Fitting a nanobody to a DUF6883 protein

How does a binder cover greasy side chains while also satisfying the polar groups beside them? That is the problem posed by this site on a DUF6883 domain-containing protein from Cyanobacteriota. Its strands offer phenylalanine, isoleucine and tyrosine, while its loops carry prolines and acidic residues, whose charges are costly to take out of water.

The target sequence: MKLPNGHKADLGDKLERYSLNPDHPKGKHKALLFEKRLGITLKNKDILEQALREAAREGEAEFYKIDPYGTHYDLEFSLKTDVGSSLILSCWIVRVTEDFPRLTNTYPIDP

The starting nanobody: QVQLVESGGGLVQPGRSLRLSCAASGYISEGYIKAWYRQAPGKQRELVASINVEGYAYYADSVKGRFTISRDNGKNTVYLQMNSLKPEDTAVYYCNVGATNYWGQGTQVTVSS

Here is the predicted structure of the unmutated complex.
Amino acid sequence: MKLPNGHKADLGDKLERYSLNPDHPKGKHKALLFEKRLGITLKNKDILEQALREAAREGEAEFYKIDPYGTHYDLEFSLKTDVGSSLILSCWIVRVTEDFPRLTNTYPIDP
Amino acid sequence: QVQLVESGGGLVQPGRSLRLSCAASGYISEGYIKAWYRQAPGKQRELVASINVEGYAYYADSVKGRFTISRDNGKNTVYLQMNSLKPEDTAVYYCNVGATNYWGQGTQVTVSS
Repeated sequence: MKLPNGHKADLGDKLERYSLNPDHPKGKHKALLFEKRLGITLKNKDILEQALREAAREGEAEFYKIDPYGTHYDLEFSLKTDVGSSLILSCWIVRVTEDFPRLTNTYPIDP
Repeated sequence: QVQLVESGGGLVQPGRSLRLSCAASGYISEGYIKAWYRQAPGKQRELVASINVEGYAYYADSVKGRFTISRDNGKNTVYLQMNSLKPEDTAVYYCNVGATNYWGQGTQVTVSS
């Protein structure tokens, strides 16, 4: 199924603070994978942002869990760049106070 | 604006059942989680159950297996079926959409011999 209100998806600053941040203690491994597999860094993050927004609008999401904070979804999509190709996992929450998905995590899951 | 009206509360003996209803007037985005909360005297309001647009439901541990939240497709109506009621379920029950700070009167549920 599609993410509820996926056209309103909010990426926040997740890519800058975490997934593409080479200085983040846990996120630096994800940043390395994005660079090695796809050539994506903070300098060209718009490529990933556009792909995430398109995936949120059109992709096939899977229910993960519902809890007091909201509904959590996983969404896998393929991304191809001049450097390579990878399957990307994106994780989303529709918070109890909102009606749109927020990005909570993203990283490559293919070699 | 949206108005939420709870109904179906009452005084019942332990082990009995009640069904609560919440009717909404006005527009509510279907993407919001709908929920039932309860508040007993001297306690904080607590989440009892919630349900999203796809029908996935969350339950507090204290009510799992006894309570069932449901929604009416095509209407802004949410229900709470409460089976095997216990004295500790005594509270005012409130429905809410989007966990707003606006709360109506609620509906009193009293479970006593």

All structures and changes in binding here come from computer prediction, and none are laboratory measurements. Residues are numbered sequentially along each chain, not by an antibody scheme. Edits are always to the nanobody, in its binding loops CDR1, CDR2 and CDR3. Each variant is made from and compared with the baseline, the best design so far, and its edits are dropped unless it becomes the new baseline.

Problem: Val53 in CDR2 rests against target Pro4. What happens on changing valine 53 to phenylalanine?

Solution: The variant is expected to be a much weaker binder. The ring still meets Pro4, but binder Asn52 loses its hydrogen bond to target Thr71, suggesting that the extra bulk displaces the loop.

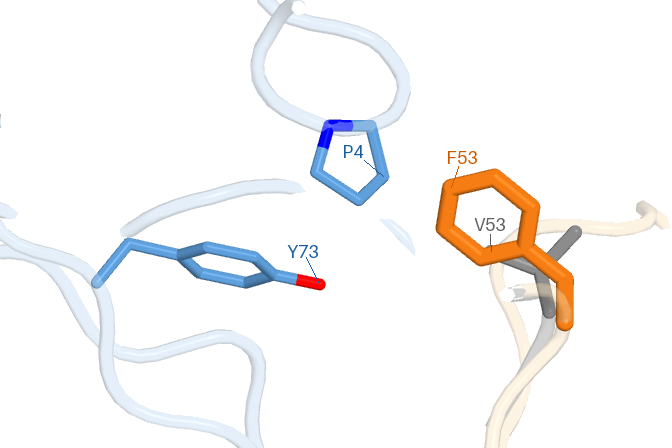
Valine 53 to phenylalanine, with the old side chain gray, the new one orange, and target Pro4 and Tyr73 blue. Each close-up shows one of several predicted models, with close polar atoms joined by dashes; the discussion ignores those that don't recur across predictions.

Problem: Gly31 in CDR1 grazes target Asn5, Val94, Glu98 and Asp99. In CDR3, Gly98 skims target Val96 and Thr97, and Ala99 leans on Val96. What about glycine 31 to tyrosine, glycine 98 to arginine and alanine 99 to tyrosine?

Solution: Far weaker binding is expected, and the nanobody cannot be placed reliably. These small residues may occupy spaces too tight for large replacements.

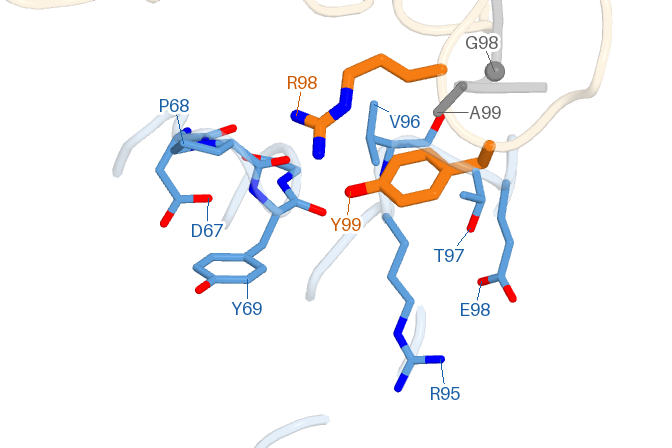
Alanine 99 to tyrosine and glycine 98 to arginine, overlaid on the baseline pose near target Pro68, Val96 and Thr97.

Problem: Ile33 in CDR1 covers target Gly70 and Val96, Ala57 in CDR2 brushes target Ile66, and Gly98 skims Val96 and Thr97. How do isoleucine 33 to threonine, alanine 57 to glutamate and glycine 98 to histidine fare?

Solution: They are expected to give a much weaker binder. No dependable pose emerges; losing isoleucine's nonpolar cover is one possible cause.

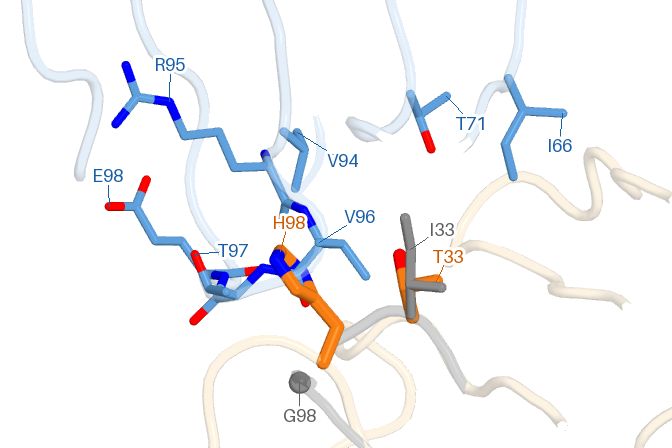
Isoleucine 33 to threonine and glycine 98 to histidine, overlaid on the baseline pose near target Val94, Val96 and Thr97.

Problem: Tyr56 in CDR2 lies against target Phe63. What does tyrosine 56 to glutamate do?

Solution: Predicted binding is far weaker, and the pose becomes uncertain. A charged carboxylate is probably a poor partner for the nonpolar ring of Phe63.

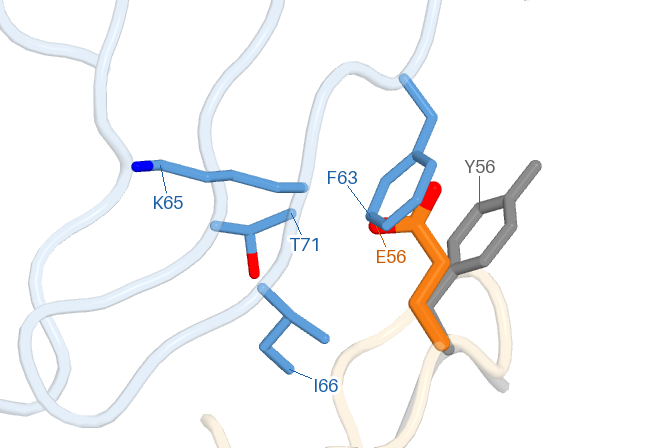
Tyrosine 56 to glutamate, overlaid on the baseline pose near target Phe63, Lys65 and Ile66.

Problem: Tyr32 in CDR1 presses on the target loop at Thr97, Glu98 and Asp99. What follows from tyrosine 32 to alanine?

Solution: This variant is expected to be a stronger binder and becomes the baseline. Ala32 only brushes Glu98 and Asp99, but binder Ser29 gains a hydrogen bond to target Asn5. Binder Ala99 also forms a backbone-to-backbone hydrogen bond with Thr97 and settles against Glu98. The ring may have been holding its neighbors away from the target.

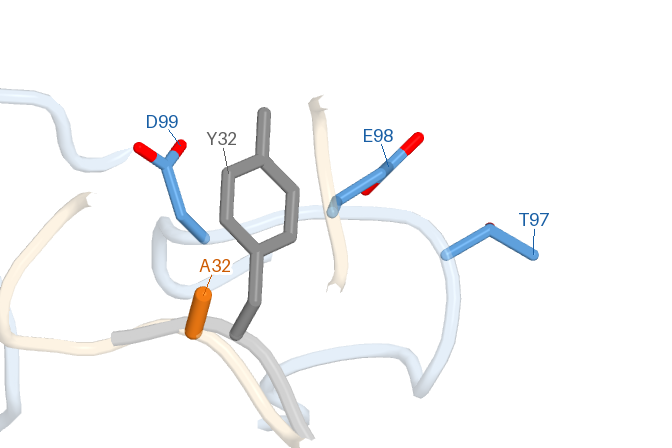
Tyrosine 32 to alanine beside target Thr97, Glu98 and Asp99.

Problem: In CDR2, Ser50 just reaches target Ile66 and Val96, while Tyr58 lies across target Ile66, Asp67 and Pro68. What comes of serine 50 to arginine with tyrosine 58 to leucine?

Solution: A much weaker binder is expected, with no trustworthy pose. Arginine may force a charge between nonpolar residues, or leucine may cover less than the ring does.

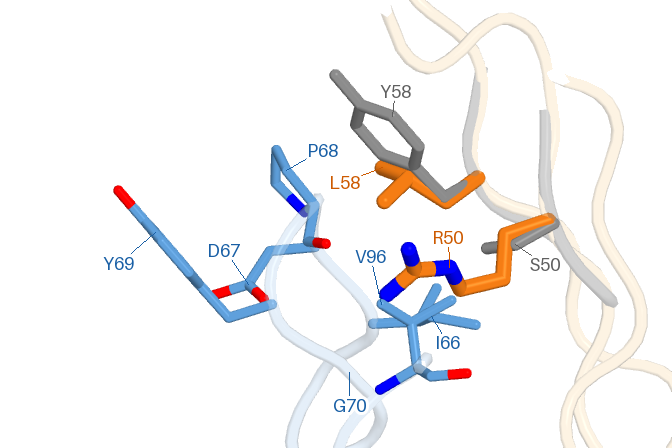
Tyrosine 58 to leucine and serine 50 to arginine, overlaid on the baseline pose near target Ile66, Pro68 and Val96.

Problem: Ile33 meets target Gly70 and Val96, Asn52 in CDR2 hydrogen-bonds to target Thr71, and Tyr58 spans target Ile66 to Pro68. What about isoleucine 33 to phenylalanine, asparagine 52 to lysine and tyrosine 58 to serine?

Solution: The combination is expected to bind far more weakly. Its placement is unresolved, and with several contacts altered at once, no single edit can be blamed.

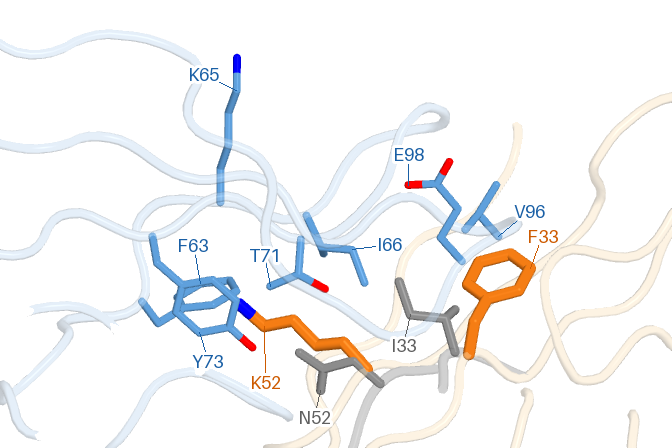
Isoleucine 33 to phenylalanine and asparagine 52 to lysine, overlaid on the baseline pose near target Thr71, Tyr73 and Val96.

Problem: Gly31 and Ala32 lightly touch the target around Asp99, while Ala99 bonds to the backbone of target Thr97 and contacts Glu98 and Asp99. How do glycine 31 to asparagine, alanine 32 to valine and alanine 99 to leucine fare?

Solution: The result is expected to be a much weaker binder, without a reliable pose. Every edit adds bulk near the same acidic loop, so crowding is plausible.

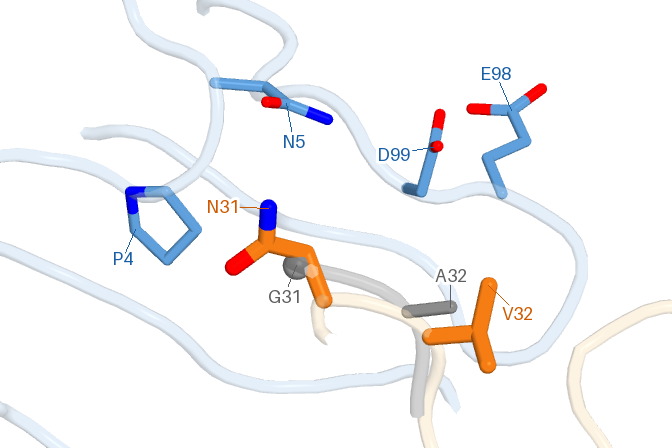
Glycine 31 to asparagine and alanine 32 to valine near target Pro4, Asn5, Glu98 and Asp99.

Problem: Asn52 hydrogen-bonds to target Thr71. What does asparagine 52 to glutamine, one carbon longer, do?

Solution: Expected binding is much weaker. Gln52 touches target Ile66 and Thr71 without the hydrogen bond, and binder Glu54 loses both its bond and its packing with target Tyr73. The amide's reach seems to matter as much as its chemistry.

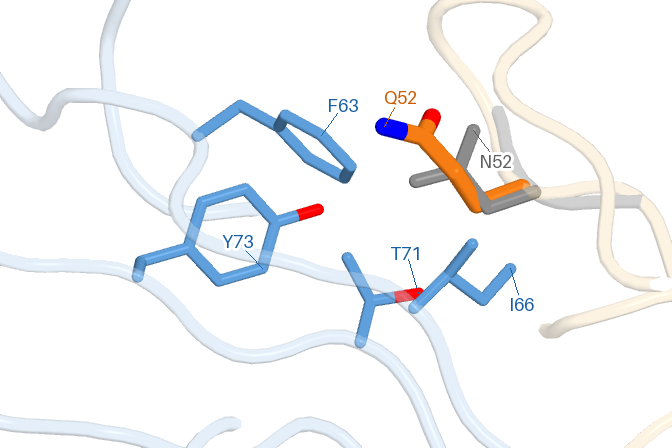
Asparagine 52 to glutamine among target Phe63, Ile66, Thr71 and Tyr73.

Problem: Tyr56 covers target Phe63, and Tyr58 covers target Ile66 to Pro68. What follows from tyrosine 56 to valine and tyrosine 58 to asparagine?

Solution: This pair is expected to make a far weaker binder. The pose is uncertain, but shrinking both residues probably leaves too little nonpolar surface against the strand.

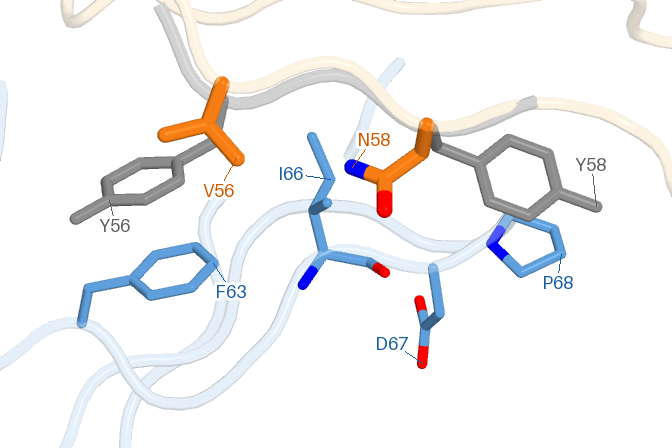
Tyrosine 58 to asparagine and tyrosine 56 to valine, overlaid on the baseline pose near target Phe63, Ile66 and Pro68.

Problem: Ser29 in CDR1 hydrogen-bonds to target Asn5 and Asp99, as Asn52 does to target Thr71. What about serine 29 to tyrosine with asparagine 52 to serine?

Solution: Much weaker binding is predicted, with no clear placement. Both replacements can form hydrogen bonds, but their different lengths may miss the original partners.

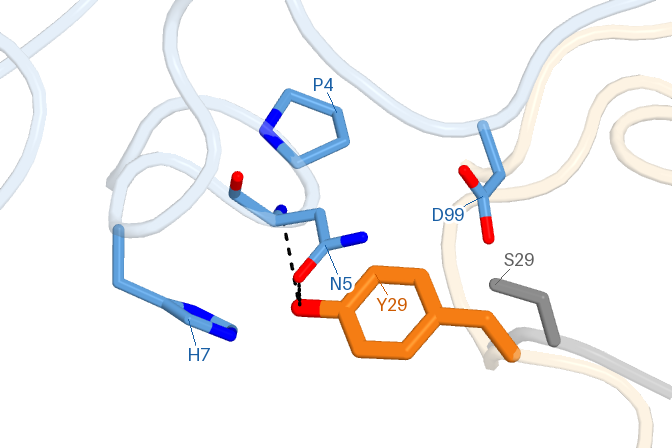
Serine 29 to tyrosine near target Pro4, Asn5, His7 and Asp99.

Problem: Ala99 pairs its backbone with target Thr97 and sits against Glu98 and Asp99. What does alanine 99 to glutamate do?

Solution: It is expected to yield a much weaker binder. The new carboxylate lies close to target Asp99, where the like charges probably repel.

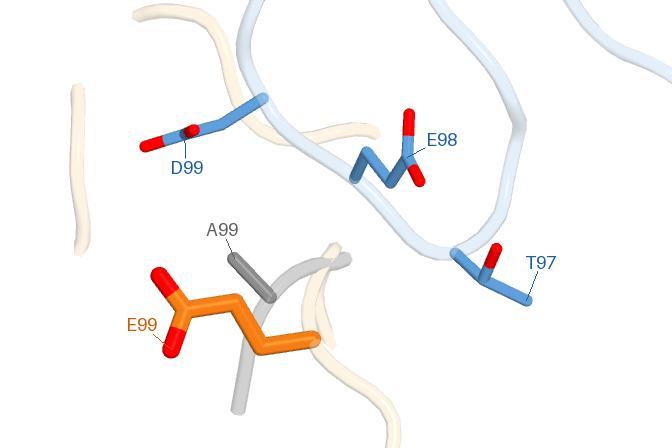
Alanine 99 to glutamate beside target Thr97, Glu98 and Asp99.

Problem: Gly31 grazes target Pro4, Asn5, Val94 and Asp99, Ser50 grazes target Ile66 and Val96, and Tyr58 covers Ile66 to Pro68. What comes of glycine 31 to alanine, serine 50 to leucine and tyrosine 58 to tryptophan?

Solution: A stronger binder is expected, and all three edits enter the baseline. Ala31 nestles against Pro4, Asn5 and Asp99, Leu50 bridges Ile66 and Val96, and Trp58 keeps the tyrosine's partners. Filling loose spaces with nonpolar groups likely helps, though this variant cannot divide the credit.

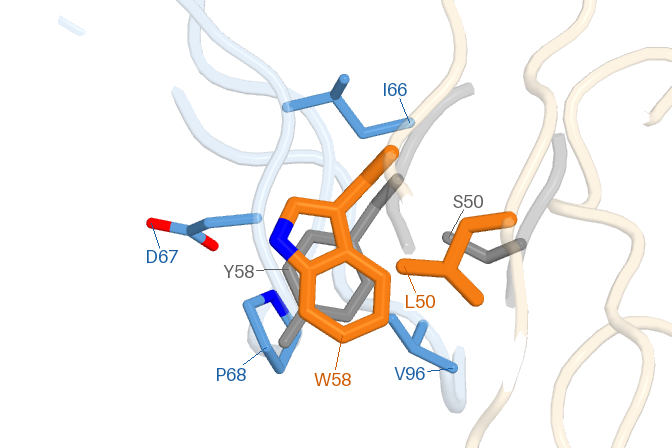
Tyrosine 58 to tryptophan and serine 50 to leucine with target Ile66, Asp67, Pro68 and Val96.

Problem: Tyr56 contacts target Phe63, and Ala57 scarcely reaches target Ile66. How do tyrosine 56 to isoleucine and alanine 57 to threonine fare?

Solution: The variant is expected to bind more strongly and takes over as the baseline. Ile56 still meets Phe63, so that contact needs no aromatic ring, and Thr57 stays peripheral. Binder Asn52 gains packing against Ile66 but loses a hydrogen bond to target Tyr73, one that comes and goes between designs. These contacts do not clearly explain the gain.

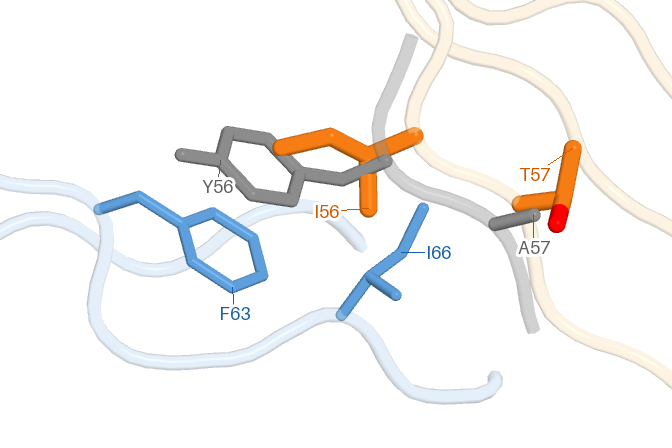
Tyrosine 56 to isoleucine and alanine 57 to threonine beside target Phe63 and Ile66.

Problem: Leu50 bridges target Ile66 and Val96, Thr57 brushes Ile66, and Gly98 skims target Val96 to Glu98. What about leucine 50 to methionine, threonine 57 to arginine and glycine 98 to proline?

Solution: Together they are expected to give a far weaker binder. Met50 also reaches target Asp67 and Pro68, and Pro98 presses on Val96 and Thr97. However, binder Ala31, Ile33 and Asn52 lose their packing with target Asn5, Val94 and Ile66, respectively. The local gains may disturb the wider fit.

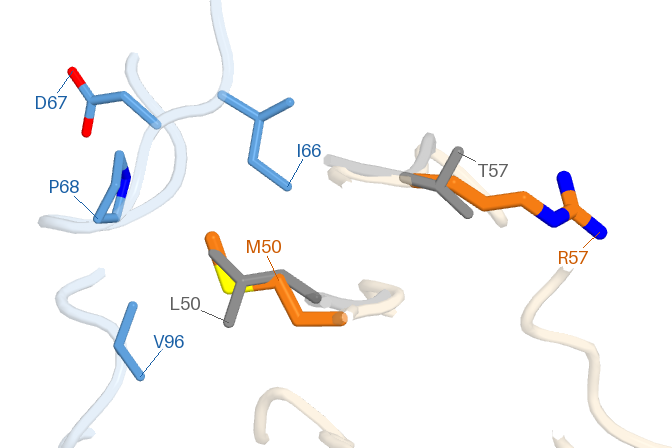
Leucine 50 to methionine and threonine 57 to arginine with target Ile66, Asp67, Pro68 and Val96.

Problem: Gly98 lightly touches target Val96, Thr97 and Glu98 in the acidic loop. What does glycine 98 to lysine do?

Solution: The prediction is a much weaker binder. Lys98 lies along the loop and forms a salt bridge with target Asp99, but binder Ala99 loses its backbone bond to Thr97 and its packing with Glu98, and Ile33 loses target Val94. The charge pair apparently cannot repay that disruption.

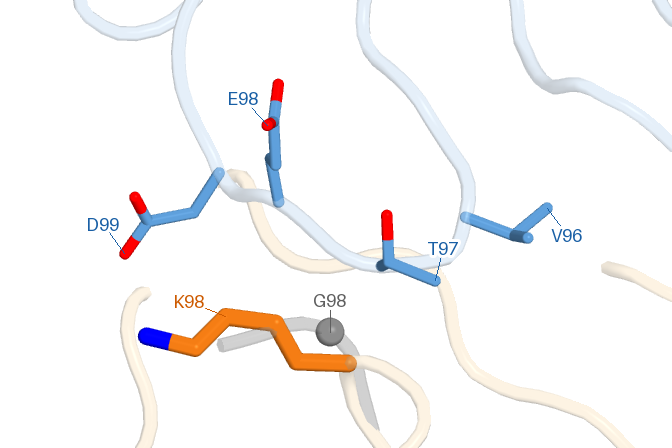
Glycine 98 to lysine beside target Val96, Thr97, Glu98 and Asp99.

Problem: Ile33 sits against target Gly70, Val94 and Val96, and Ala99 against target Thr97 to Asp99. What follows from isoleucine 33 to methionine and alanine 99 to asparagine?

Solution: Binding is expected to be far weaker. Met33 trades Val94 for target Ile66, while Asn99 loses the backbone bond and only grazes Thr97. Either edit could be loosening the hold on this loop.

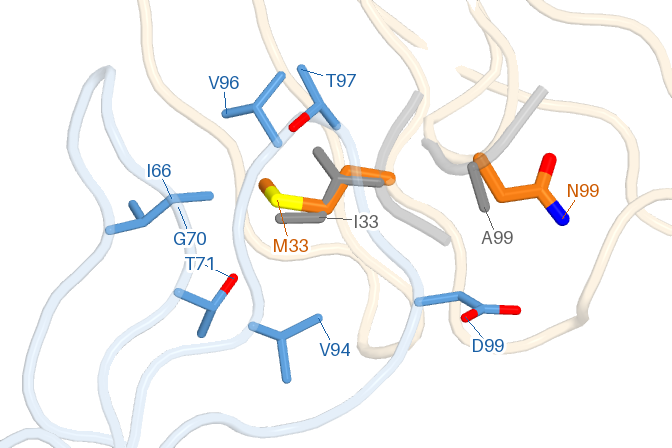
Isoleucine 33 to methionine and alanine 99 to asparagine near target Ile66, Val94, Val96 and Thr97.

Problem: Trp58 covers target Ile66, Asp67 and Pro68. What happens on returning tryptophan 58 to tyrosine?

Solution: The variant is expected to bind about equally well, and the baseline keeps tryptophan. Tyrosine touches the same residues, so either ring seems sufficient. The earlier gain therefore probably owes more to binder Ala31, Leu50 or both.

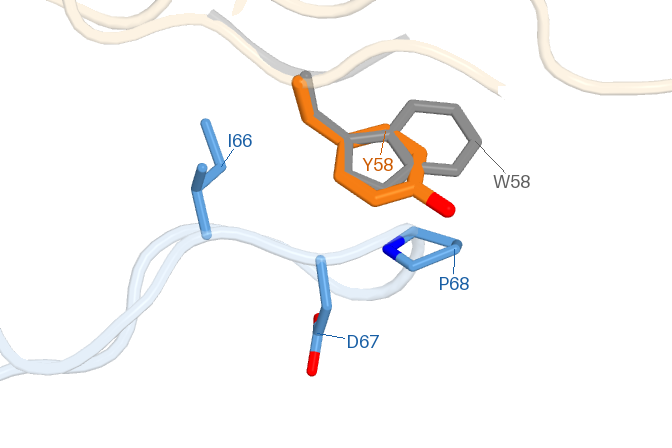
Tryptophan 58 to tyrosine against target Ile66, Asp67 and Pro68.

Problem: Glu54 in CDR2 touches target Met1 and hydrogen-bonds to target Tyr73, Ile56 meets target Phe63, and Gly98 skims the acidic loop. What about glutamate 54 to arginine, isoleucine 56 to glycine and glycine 98 to arginine?

Solution: A far weaker binder is expected, with no settled pose. A broken bond to Tyr73, an uncovered Phe63 and crowding in CDR3 are all possible causes.

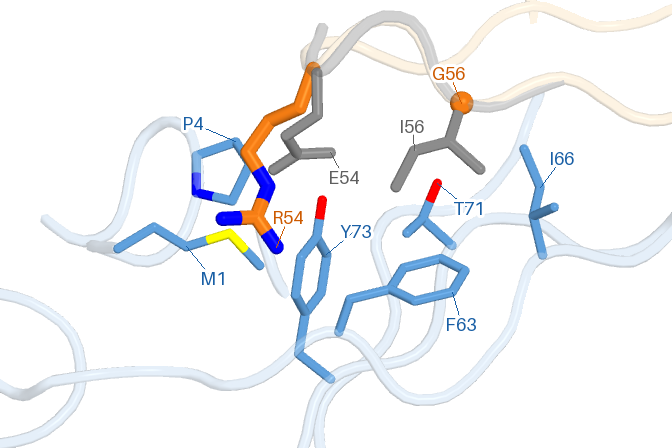
Glutamate 54 to arginine and isoleucine 56 to glycine, overlaid on the baseline pose near target Met1, Phe63 and Tyr73.

The best design combines glycine 31 to alanine, tyrosine 32 to alanine, serine 50 to leucine, tyrosine 56 to isoleucine, alanine 57 to threonine and tyrosine 58 to tryptophan. It is expected to be a much stronger binder than the starting nanobody, and its interface is predicted with confidence.

Its sequence: QVQLVESGGGLVQPGRSLRLSCAASGYISEAAIKAWYRQAPGKQRELVALINVEGITWYADSVKGRFTISRDNGKNTVYLQMNSLKPEDTAVYYCNVGATNYWGQGTQVTVSS

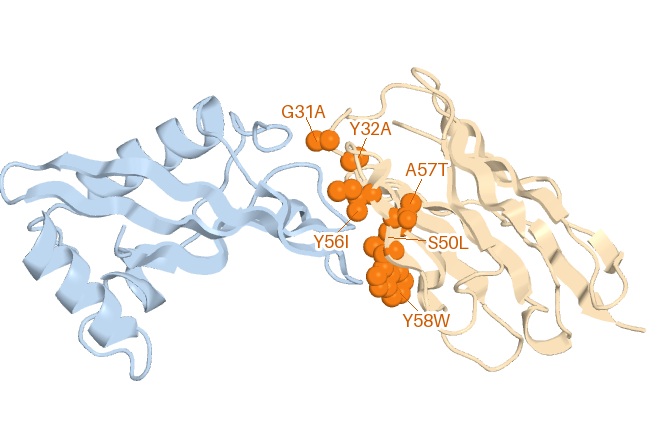
The final complex, with the target pale blue, the binder pale orange and side chains that differ from the start as orange spheres.

For this target, the predictions favor nonpolar cover over the strands and nearby loops. Binder Ile33 and Leu50 share target Val96 and extend to Val94 and Ile66, respectively, while binder Val53 meets target Pro4 and framework Leu47 meets target Pro68. Binder position 56 suits a hydrophobic side chain against target Phe63, and position 58 suits tyrosine or tryptophan across Ile66 to Pro68.

Around that patch, they favor polar groups of matching reach: binder Ser29 for target Asn5 and Asp99, Asn52 for target Thr71, and Glu54 for target Tyr73. Facing the acidic loop, they favor small residues, with alanine at binder positions 31, 32 and 99 and glycine at 98, which appear to let the two backbones meet.

The predictions argue against negative charge at binder positions 56 and 99, a longer amide at 52, a large ring at 53, and bulk at 98, even when it brings a salt bridge. Here a new contact seems to be worth having only if the surrounding fit survives it.